The target is the DUF6922 domain-containing protein from Bellilinea.

Target sequence: MTNSDRTGLPEFLRSLFWDVDFNRLNWDAHREYIAGRILESGNWNAIRWLRTTWGDDALRAYLLSRKGRGLSPPQLRYWQVVLNLPSDEVDVWIARLKTGIWEKRISG

Starting nanobody, numbered sequentially along the chain: QVQLQESGGGLVQAGGSLRLSCVASGRTLSGSANVWFRQAPGKERKFVAAIKGSNTYYAESVKGRFTISRDNAKNTVHLQMNSLKPEDTAVYYCHSVKFNGTDDYWGKGTQVTVSS

Computed backbone of the complex, before any changes:
Amino acid sequence: MTNSDRTGLPEFLRSLFWDVDFNRLNWDAHREYIAGRILESGNWNAIRWLRTTWGDDALRAYLLSRKGRGLSPPQLRYWQVVLNLPSDEVDVWIARLKTGIWEKRISG
Amino acid sequence: QVQLQESGGGLVQAGGSLRLSCVASGRTLSGSANVWFRQAPGKERKFVAAIKGSNTYYAESVKGRFTISRDNAKNTVHLQMNSLKPEDTAVYYCHSVKFNGTDDYWGKGTQVTVSS
């Protein structure tokens, strides 16, 4: 723990970051990249680590600033409950995902 | 020590109903957000429904068919599932979470199988 985690990520996250050099990832330098991957594809251990490490206030601000991009409607409902996200905003994000993703895939 | 135990799963025909229960010990469920998830074989767990205080939340795929409720006297959360479809087939998990991020618990799950 202490030797590998001073400036690096817990080893159990390695499989989630298969497409980069995991040993060069650093929480302090890459927070939004790491958080985005964990929120999109992380298992529950990764999610718990993220909540403990960054805190719910930072996670709430992150999701609000990105308007929920990268998450599915079921994921957005879960985070709405846990992080107390405004219902009117989450409803808009989910509606936009159904329309915007389809239109983006077709037109672009 | 907190333990969550689901019950009420089983095999049911499409169009049928089931009522799931999650009983907690070691924690009062009224002081937490209480969430049902489901996991189909080979898929990740997906949010189904939640209750927090008097507020209820539903995944779009179950809205109007499923109802979550809590019986504080029995420290139990229920999921009433009506108009069941084969795509509702999954293991259903009870999840209890506080807002601090370090205090969450999962049940062992109960199998729901909806045949066509």

All structures and effects on binding here are computed, not measured.

## Mutant 1

With the nanobody mutations Gly101 to Asp and Asp104 to Glu, the mutant is predicted to associate less readily than the starting design, which remains the incumbent. Both sites lie in CDR3. Asp104 forms a salt bridge with target Arg48; in a shifted pose, the longer Glu pairs with target Lys98 instead. Position 101 drifts from target Arg51 and Asp56 toward target Pro74. Keeping a charge need not keep its partner.

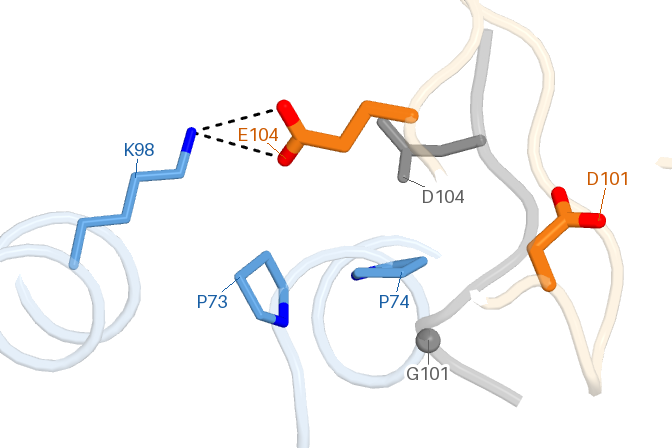
Asp104 to Glu and Gly101 to Asp by target Pro74 and Lys98, with the old binder overlaid on the new pose (old side chains gray, new orange, target blue). Only one of the repeated predictions is pictured each time, with dashes for its possible hydrogen bonds; the discussion ignores those that don't recur across predictions.

## Mutant 2

Ala33 to Gly with Tyr57 to Arg is a probable large impairment in the model. Ala33 in CDR1 grazes target Val81, while Tyr57 in CDR2 packs against target Gln80 and Val81. The mutant finds no reliable pose, perhaps because a flexible, charged chain replaces that ring poorly.

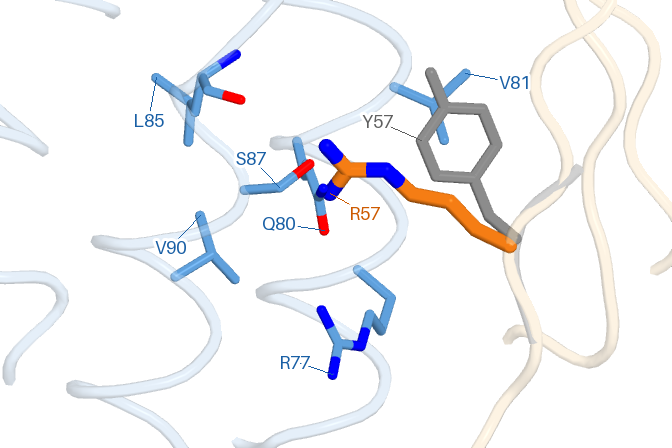
Tyr57 to Arg, overlaid on the earlier pose by target Arg77, Gln80 and Val81.

## Mutant 3

In the presence of His95 to Met and Asp104 to Glu, predicted binding appears greatly diminished. His95 in CDR3 both packs against and hydrogen-bonds to target Tyr78, a combination Met is ill equipped to reproduce. The bridge to target Arg48 is also at stake, and no dependable pose emerges.

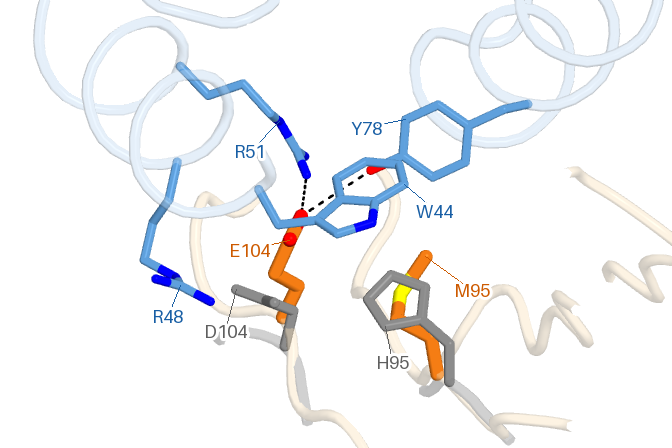
His95 to Met and Asp104 to Glu, with target Trp44, Arg48 and Tyr78.

## Mutant 4

The form carrying Tyr57 to Val and Val97 to Met is predicted to perform far worse than the incumbent. Val probably cannot cover target Gln80 and Val81 as the ring does. Met adds length where Val97 in CDR3 only brushes target Arg51, Tyr78 and Val82. The placement is too uncertain to show new contacts.

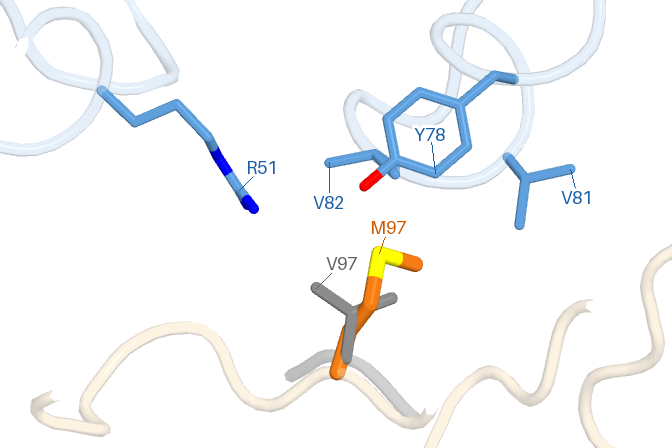
Val97 to Met, overlaid on the earlier pose by target Arg51, Tyr78 and Val82.

## Mutant 5

After Phe99 to Tyr and Thr102 to Pro, the modelled interface is plausibly more stable, and this mutant becomes the incumbent. Tyr99, like Phe, only skims target Arg51, Asp56 and Val82. Pro102 rests more lightly on target Thr52 than Thr did, while Asp104 gains packing against target Arg48. These contacts explain little, though proline may stiffen CDR3 usefully.

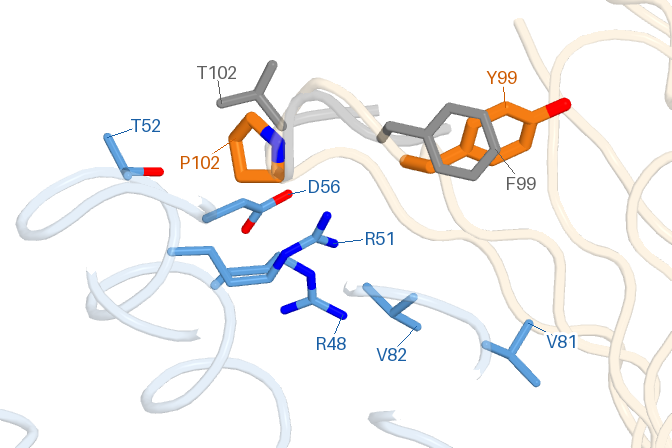
Phe99 to Tyr and Thr102 to Pro, with target Arg48, Arg51, Thr52 and Asp56.

## Mutant 6

With Tyr58 to Met and Tyr99 to Trp, the mutant is expected to associate less readily than the incumbent. Position 58 in CDR2 grazes target Arg77 either way. Trp99 packs against target Asp56, Asp57 and Leu83, and Asn100 gains hydrogen bonds to target Asp56, but Asp104 loses its packing on target Arg48. Added contact does not guarantee a better design.

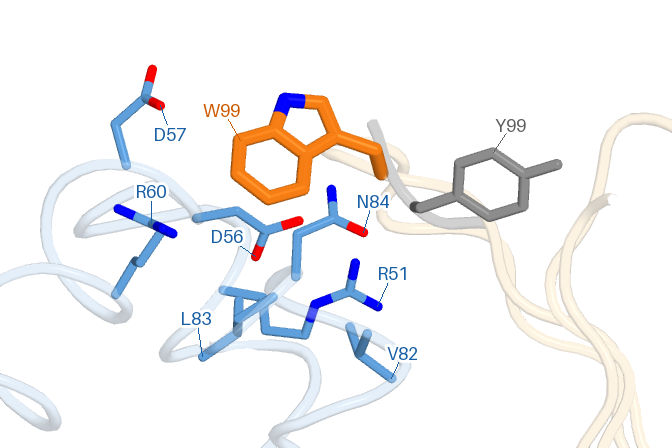
Tyr99 to Trp, with target Asp56, Asp57 and Leu83.

## Mutant 7

Lys52 to Arg with Asn100 to Gly is a probable improvement in the model, and both are carried forward. Lys52 in CDR2 packs on target Val81 and hydrogen-bonds to its backbone. Arg, with its broad guanidinium group, also bonds to the backbone of target Val82 and packs on target Asn84. Where Asn100 hardly met target Asp56, Gly bonds to it through the backbone. Either gain may contribute.

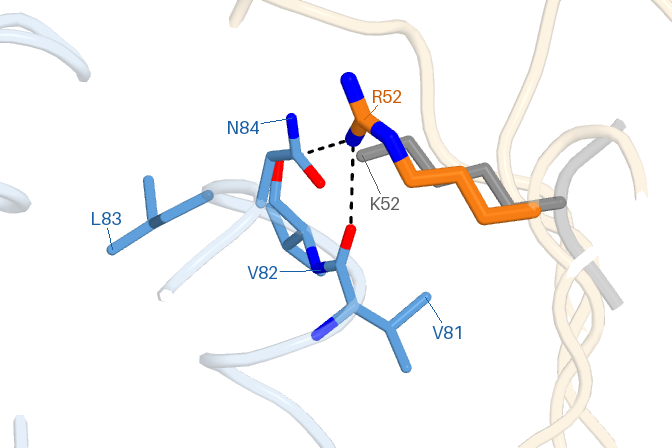
Lys52 to Arg, with target Val81, Val82 and Asn84.

## Mutant 8

In the presence of Ala33 to Leu, Arg52 to Ser and Pro102 to Thr, predicted binding appears sharply diminished, with no trustworthy pose. Ser is probably too short to reach the target backbone that Arg52 holds. Leu may crowd target Val81, and Thr gives up proline's rigidity beside target Thr52.

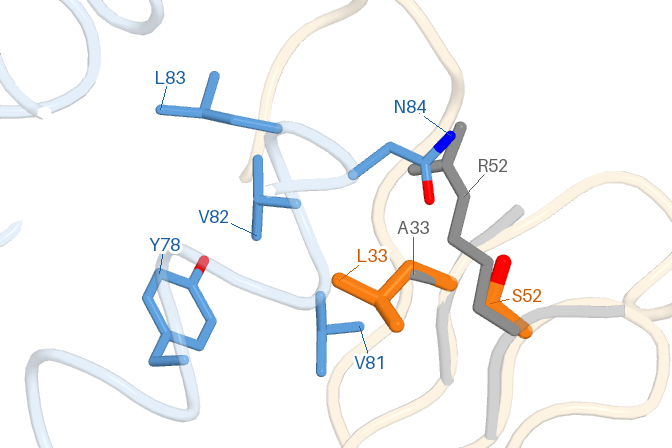
Arg52 to Ser and Ala33 to Leu, overlaid on the earlier pose by target Val81, Val82 and Asn84.

## Mutant 9

The form with Tyr57 to Arg and Tyr99 to Leu is expected to perform far worse than the incumbent. The pose shifts, and neither new residue keeps a lasting contact. The packing of position 57 on target Gln80 and Val81 disappears, as do framework Phe47's packing on target Val81 and Gly100's bond to target Asp56.

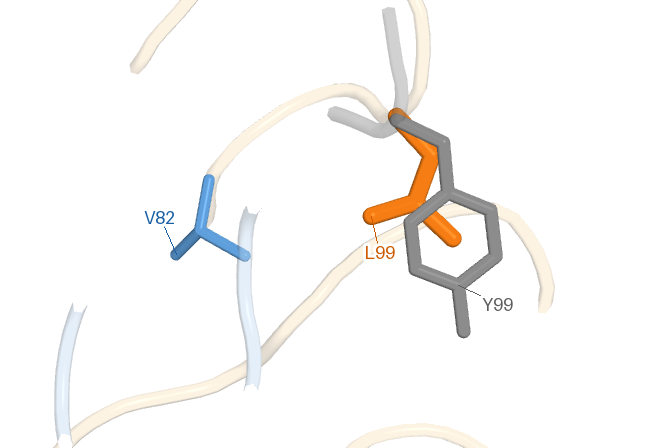
Tyr99 to Leu, with target Val82.

## Mutant 10

After Arg52 to Trp, Gly101 to Pro and Asp104 to Trp, the modelled interface is plausibly far less stable, and no convincing pose forms. Each mutation threatens a polar contact: Arg52's bonds to the target backbone, Gly101's backbone bond to target Arg51, and Asp104's bridge to target Arg48. Their effects cannot be separated.

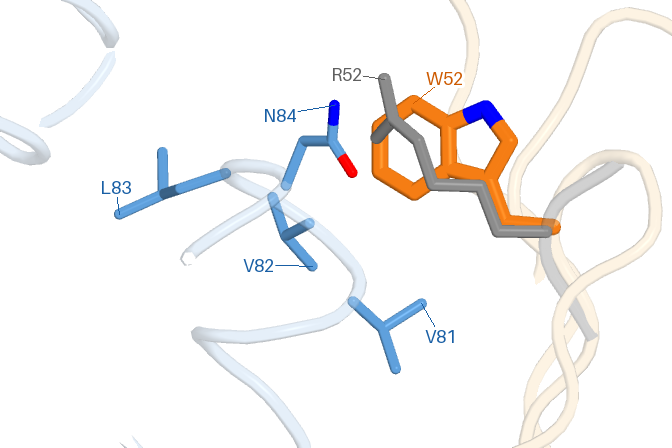
Arg52 to Trp, overlaid on the earlier pose by target Val81, Val82 and Asn84.

## Mutant 11

With Tyr57 to Thr, Tyr58 to Asp and Asp104 to Asn, the mutant is predicted to associate far less readily, and its placement is uncertain. Thr offers little surface to target Gln80 and Val81, and neutral Asn cannot form a salt bridge with target Arg48. Any attraction between Asp58 and target Arg77 apparently fails to compensate.

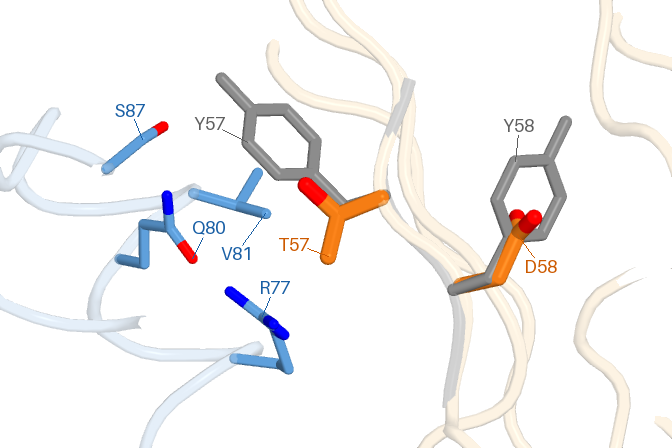
Tyr57 to Thr and Tyr58 to Asp, overlaid on the earlier pose by target Arg77, Gln80 and Val81.

## Mutant 12

His95 to Lys with Asp103 to Lys is a probable large impairment in the model. Lys95 keeps the hydrogen bond to target Tyr78 but loses the packing, suggesting that the ring matters too. Position 103 loses its faint contact with target Arg51. Tyr99 gains contacts with target Asp56 and Asp57, but Phe47 leaves target Val81 and Pro102 leaves target Thr52.

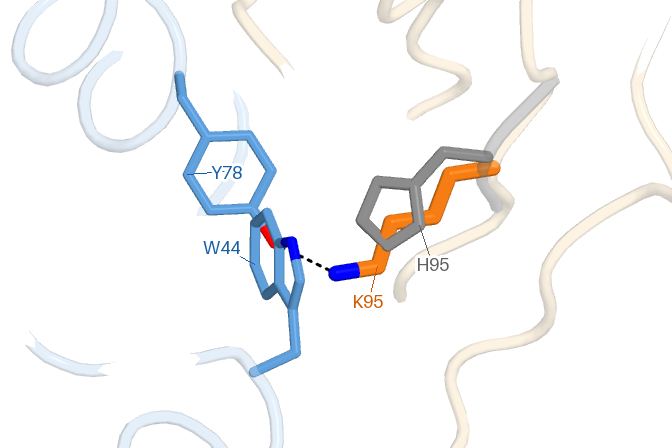
His95 to Lys, with target Trp44 and Tyr78.

## Mutant 13

In the presence of His95 to Phe and Gly100 to Lys, predicted binding appears much diminished, with no settled pose. Phe keeps a ring but cannot make histidine's hydrogen bond to target Tyr78, so position 95 may need both features. What becomes of position 100's backbone bond to target Asp56 is unknown.

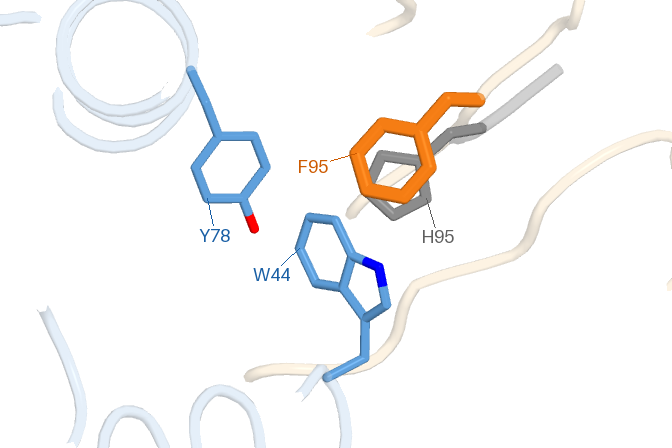
His95 to Phe, with target Trp44 and Tyr78.

## Mutant 14

The form with Ala33 to Gln and Gly101 to Phe is predicted to perform far worse than the incumbent. Gln may be too large for alanine's place beside target Val81. Gly101 holds target Arg51 through its backbone, which Phe could in principle do too. Without a credible pose, the cause stays open.

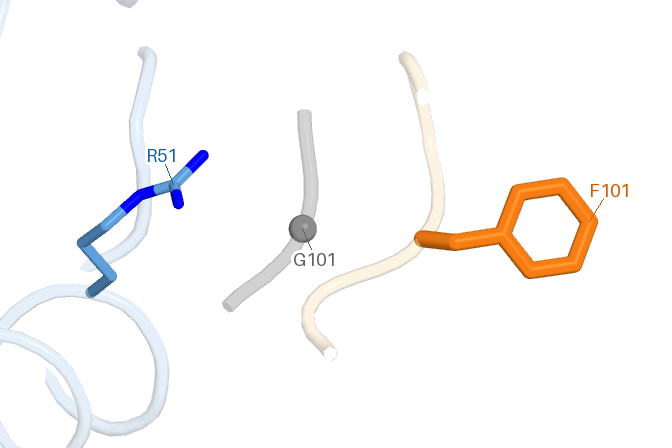
Gly101 to Phe, overlaid on the earlier pose by target Arg51.

## Mutant 15

After Gly100 to Lys and Gly101 to Tyr, the modelled interface is plausibly as stable as before, and the incumbent stays. Both backbone bonds, to target Asp56 and Arg51, survive the larger side chains. Lys100 adds a salt bridge with target Asp57, while Arg52 trades its bond to target Val82 for one to target Asn84. This tolerance points toward positions 95 and 33 as the trouble in the previous two mutants.

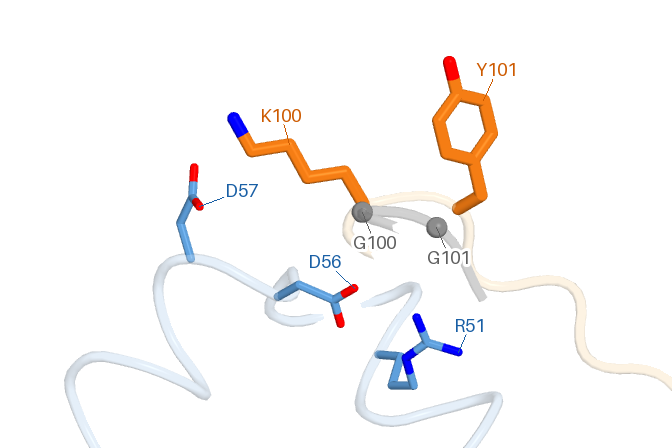
Gly100 to Lys and Gly101 to Tyr, with target Arg51, Asp56 and Asp57.

## Mutant 16

With Arg52 to Lys, Val97 to Ile and Tyr99 to Arg, the mutant is expected to associate far less readily. Lys52 keeps only target Val81, position 97 moves from target Val82 to Tyr78, and Arg99 finds no stable partner. CDR3 seems to loosen, losing the backbone bonds from its Lys98 and Gly100 to target Arg51 and Asp56.

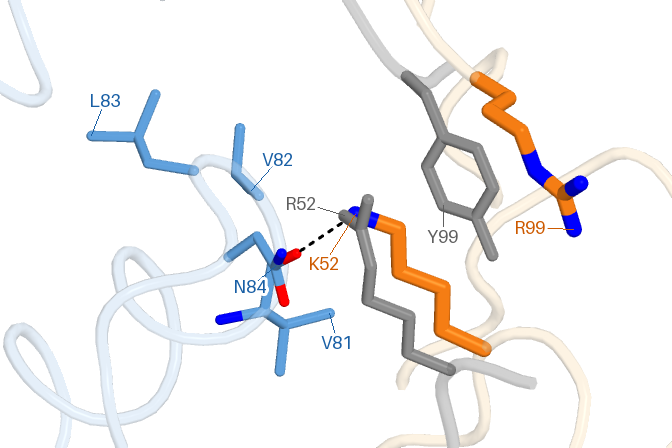
Arg52 to Lys and Tyr99 to Arg, with target Val81, Val82 and Asn84.

## Mutant 17

Arg52 to His with Tyr57 to Arg is a probable large impairment in the model, which cannot place the mutant reliably. His lacks arginine's reach toward the target backbone, and position 57 loses its ring. Both CDR2 holds on target Val81 are altered at once.

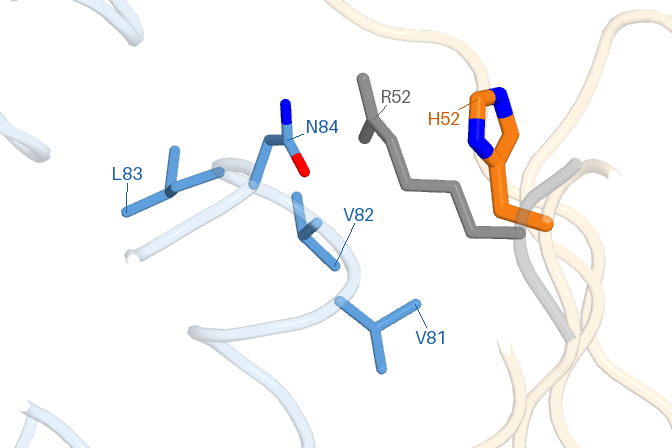
Arg52 to His, overlaid on the earlier pose by target Val81, Val82 and Asn84.

## Mutant 18

In the presence of Val97 to Ala, Gly101 to Asp and Asp103 to Asn, predicted binding appears enhanced, making this the incumbent. Ala97 still packs on target Val82, Asp101 keeps the backbone bond to target Arg51, and Asn103 drops a marginal contact with it.

Ala33 now packs on target Val81 and Val82, and Tyr57 on target Arg77, although Phe47 leaves target Val81 and Arg52 loses its bond to target Val82. The smaller residue at 97 may allow closer seating. Asp101 also appeared in Mutant 1, so context matters.

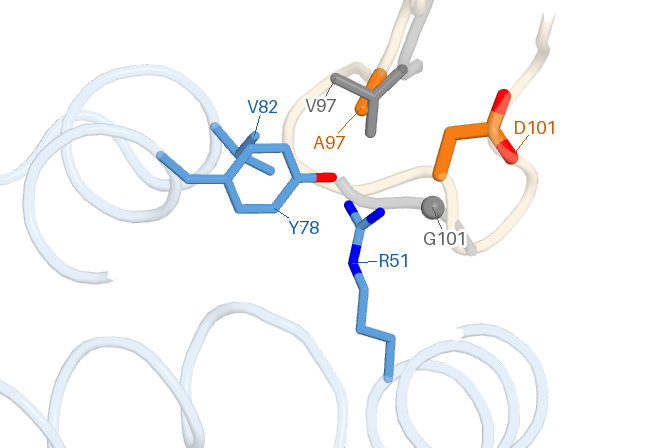
Val97 to Ala and Gly101 to Asp, with target Arg51, Tyr78 and Val82.

## Mutant 19

The form with Tyr57 to Phe and Tyr99 to Arg is predicted to perform worse than the incumbent. Phe57 preserves the packing but lacks the hydroxyl that bonds to target Gln80. Tyr99 packs on target Asp56, Arg60 and Leu83 and hydrogen-bonds to target Asp57. Arg99 forms a salt bridge with that aspartate but brings positive charge close to target Arg60, which may offset the gain. Framework Glu60 also loses its bridge to target Lys98.

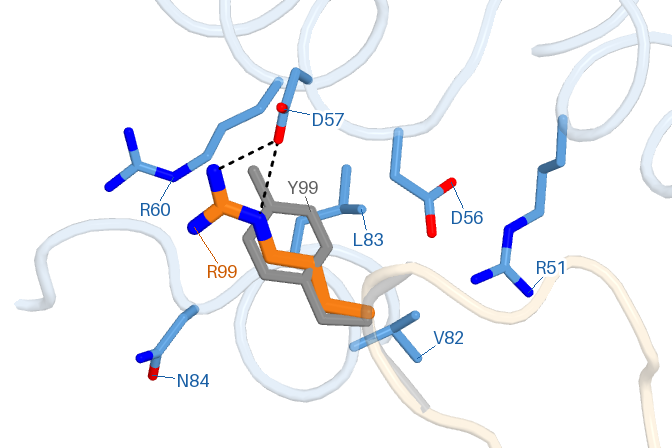
Tyr99 to Arg, with target Asp56, Asp57, Arg60 and Leu83.

## What the target wants

The best design is Mutant 18, which also retains the mutations of Mutants 5 and 7. It is predicted to bind far better than the start, with a confidently modelled interface.

Final sequence: QVQLQESGGGLVQAGGSLRLSCVASGRTLSGSANVWFRQAPGKERKFVAAIRGSNTYYAESVKGRFTISRDNAKNTVHLQMNSLKPEDTAVYYCHSAKYGDPNDYWGKGTQVTVSS

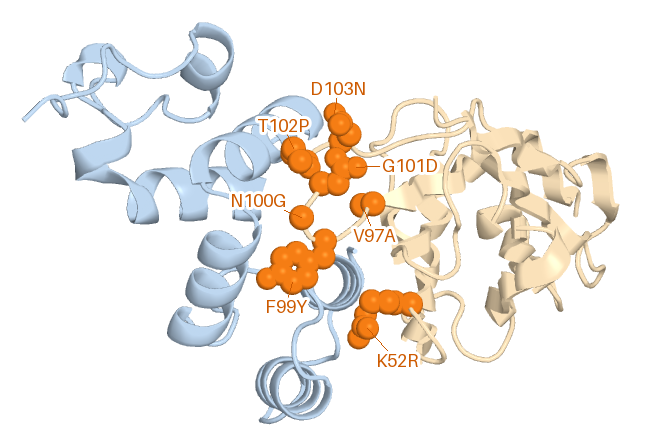
The final complex, with the target pale blue, the binder pale orange and side chains differing from the start as orange spheres.

The predictions favor covering the target helix around Tyr78, Val81 and Val82 with nonpolar and aromatic side chains. Binder Val35, Phe37, Phe47, Ala50 and Trp106 do this there and at nearby target Trp44, though none was varied. Small alanines suit binder positions 33 and 97.

They also favor rings that both pack and hydrogen-bond: His95 for target Tyr78, Tyr57 for target Gln80, and Tyr99 for target Asp57. Arg52 reaches the backbone of target Val81, and Asp104 pairs with target Arg48. Binder positions 100 and 101 bond through their backbones and tolerate varied side chains, next to a potentially stiffening Pro102.

The predictions argue against replacing His95, Tyr57 or Asp104, altering Ala33, shortening Arg52, or placing positive charge beside target Arg60. Since every mutant combines mutations, these preferences remain inferences.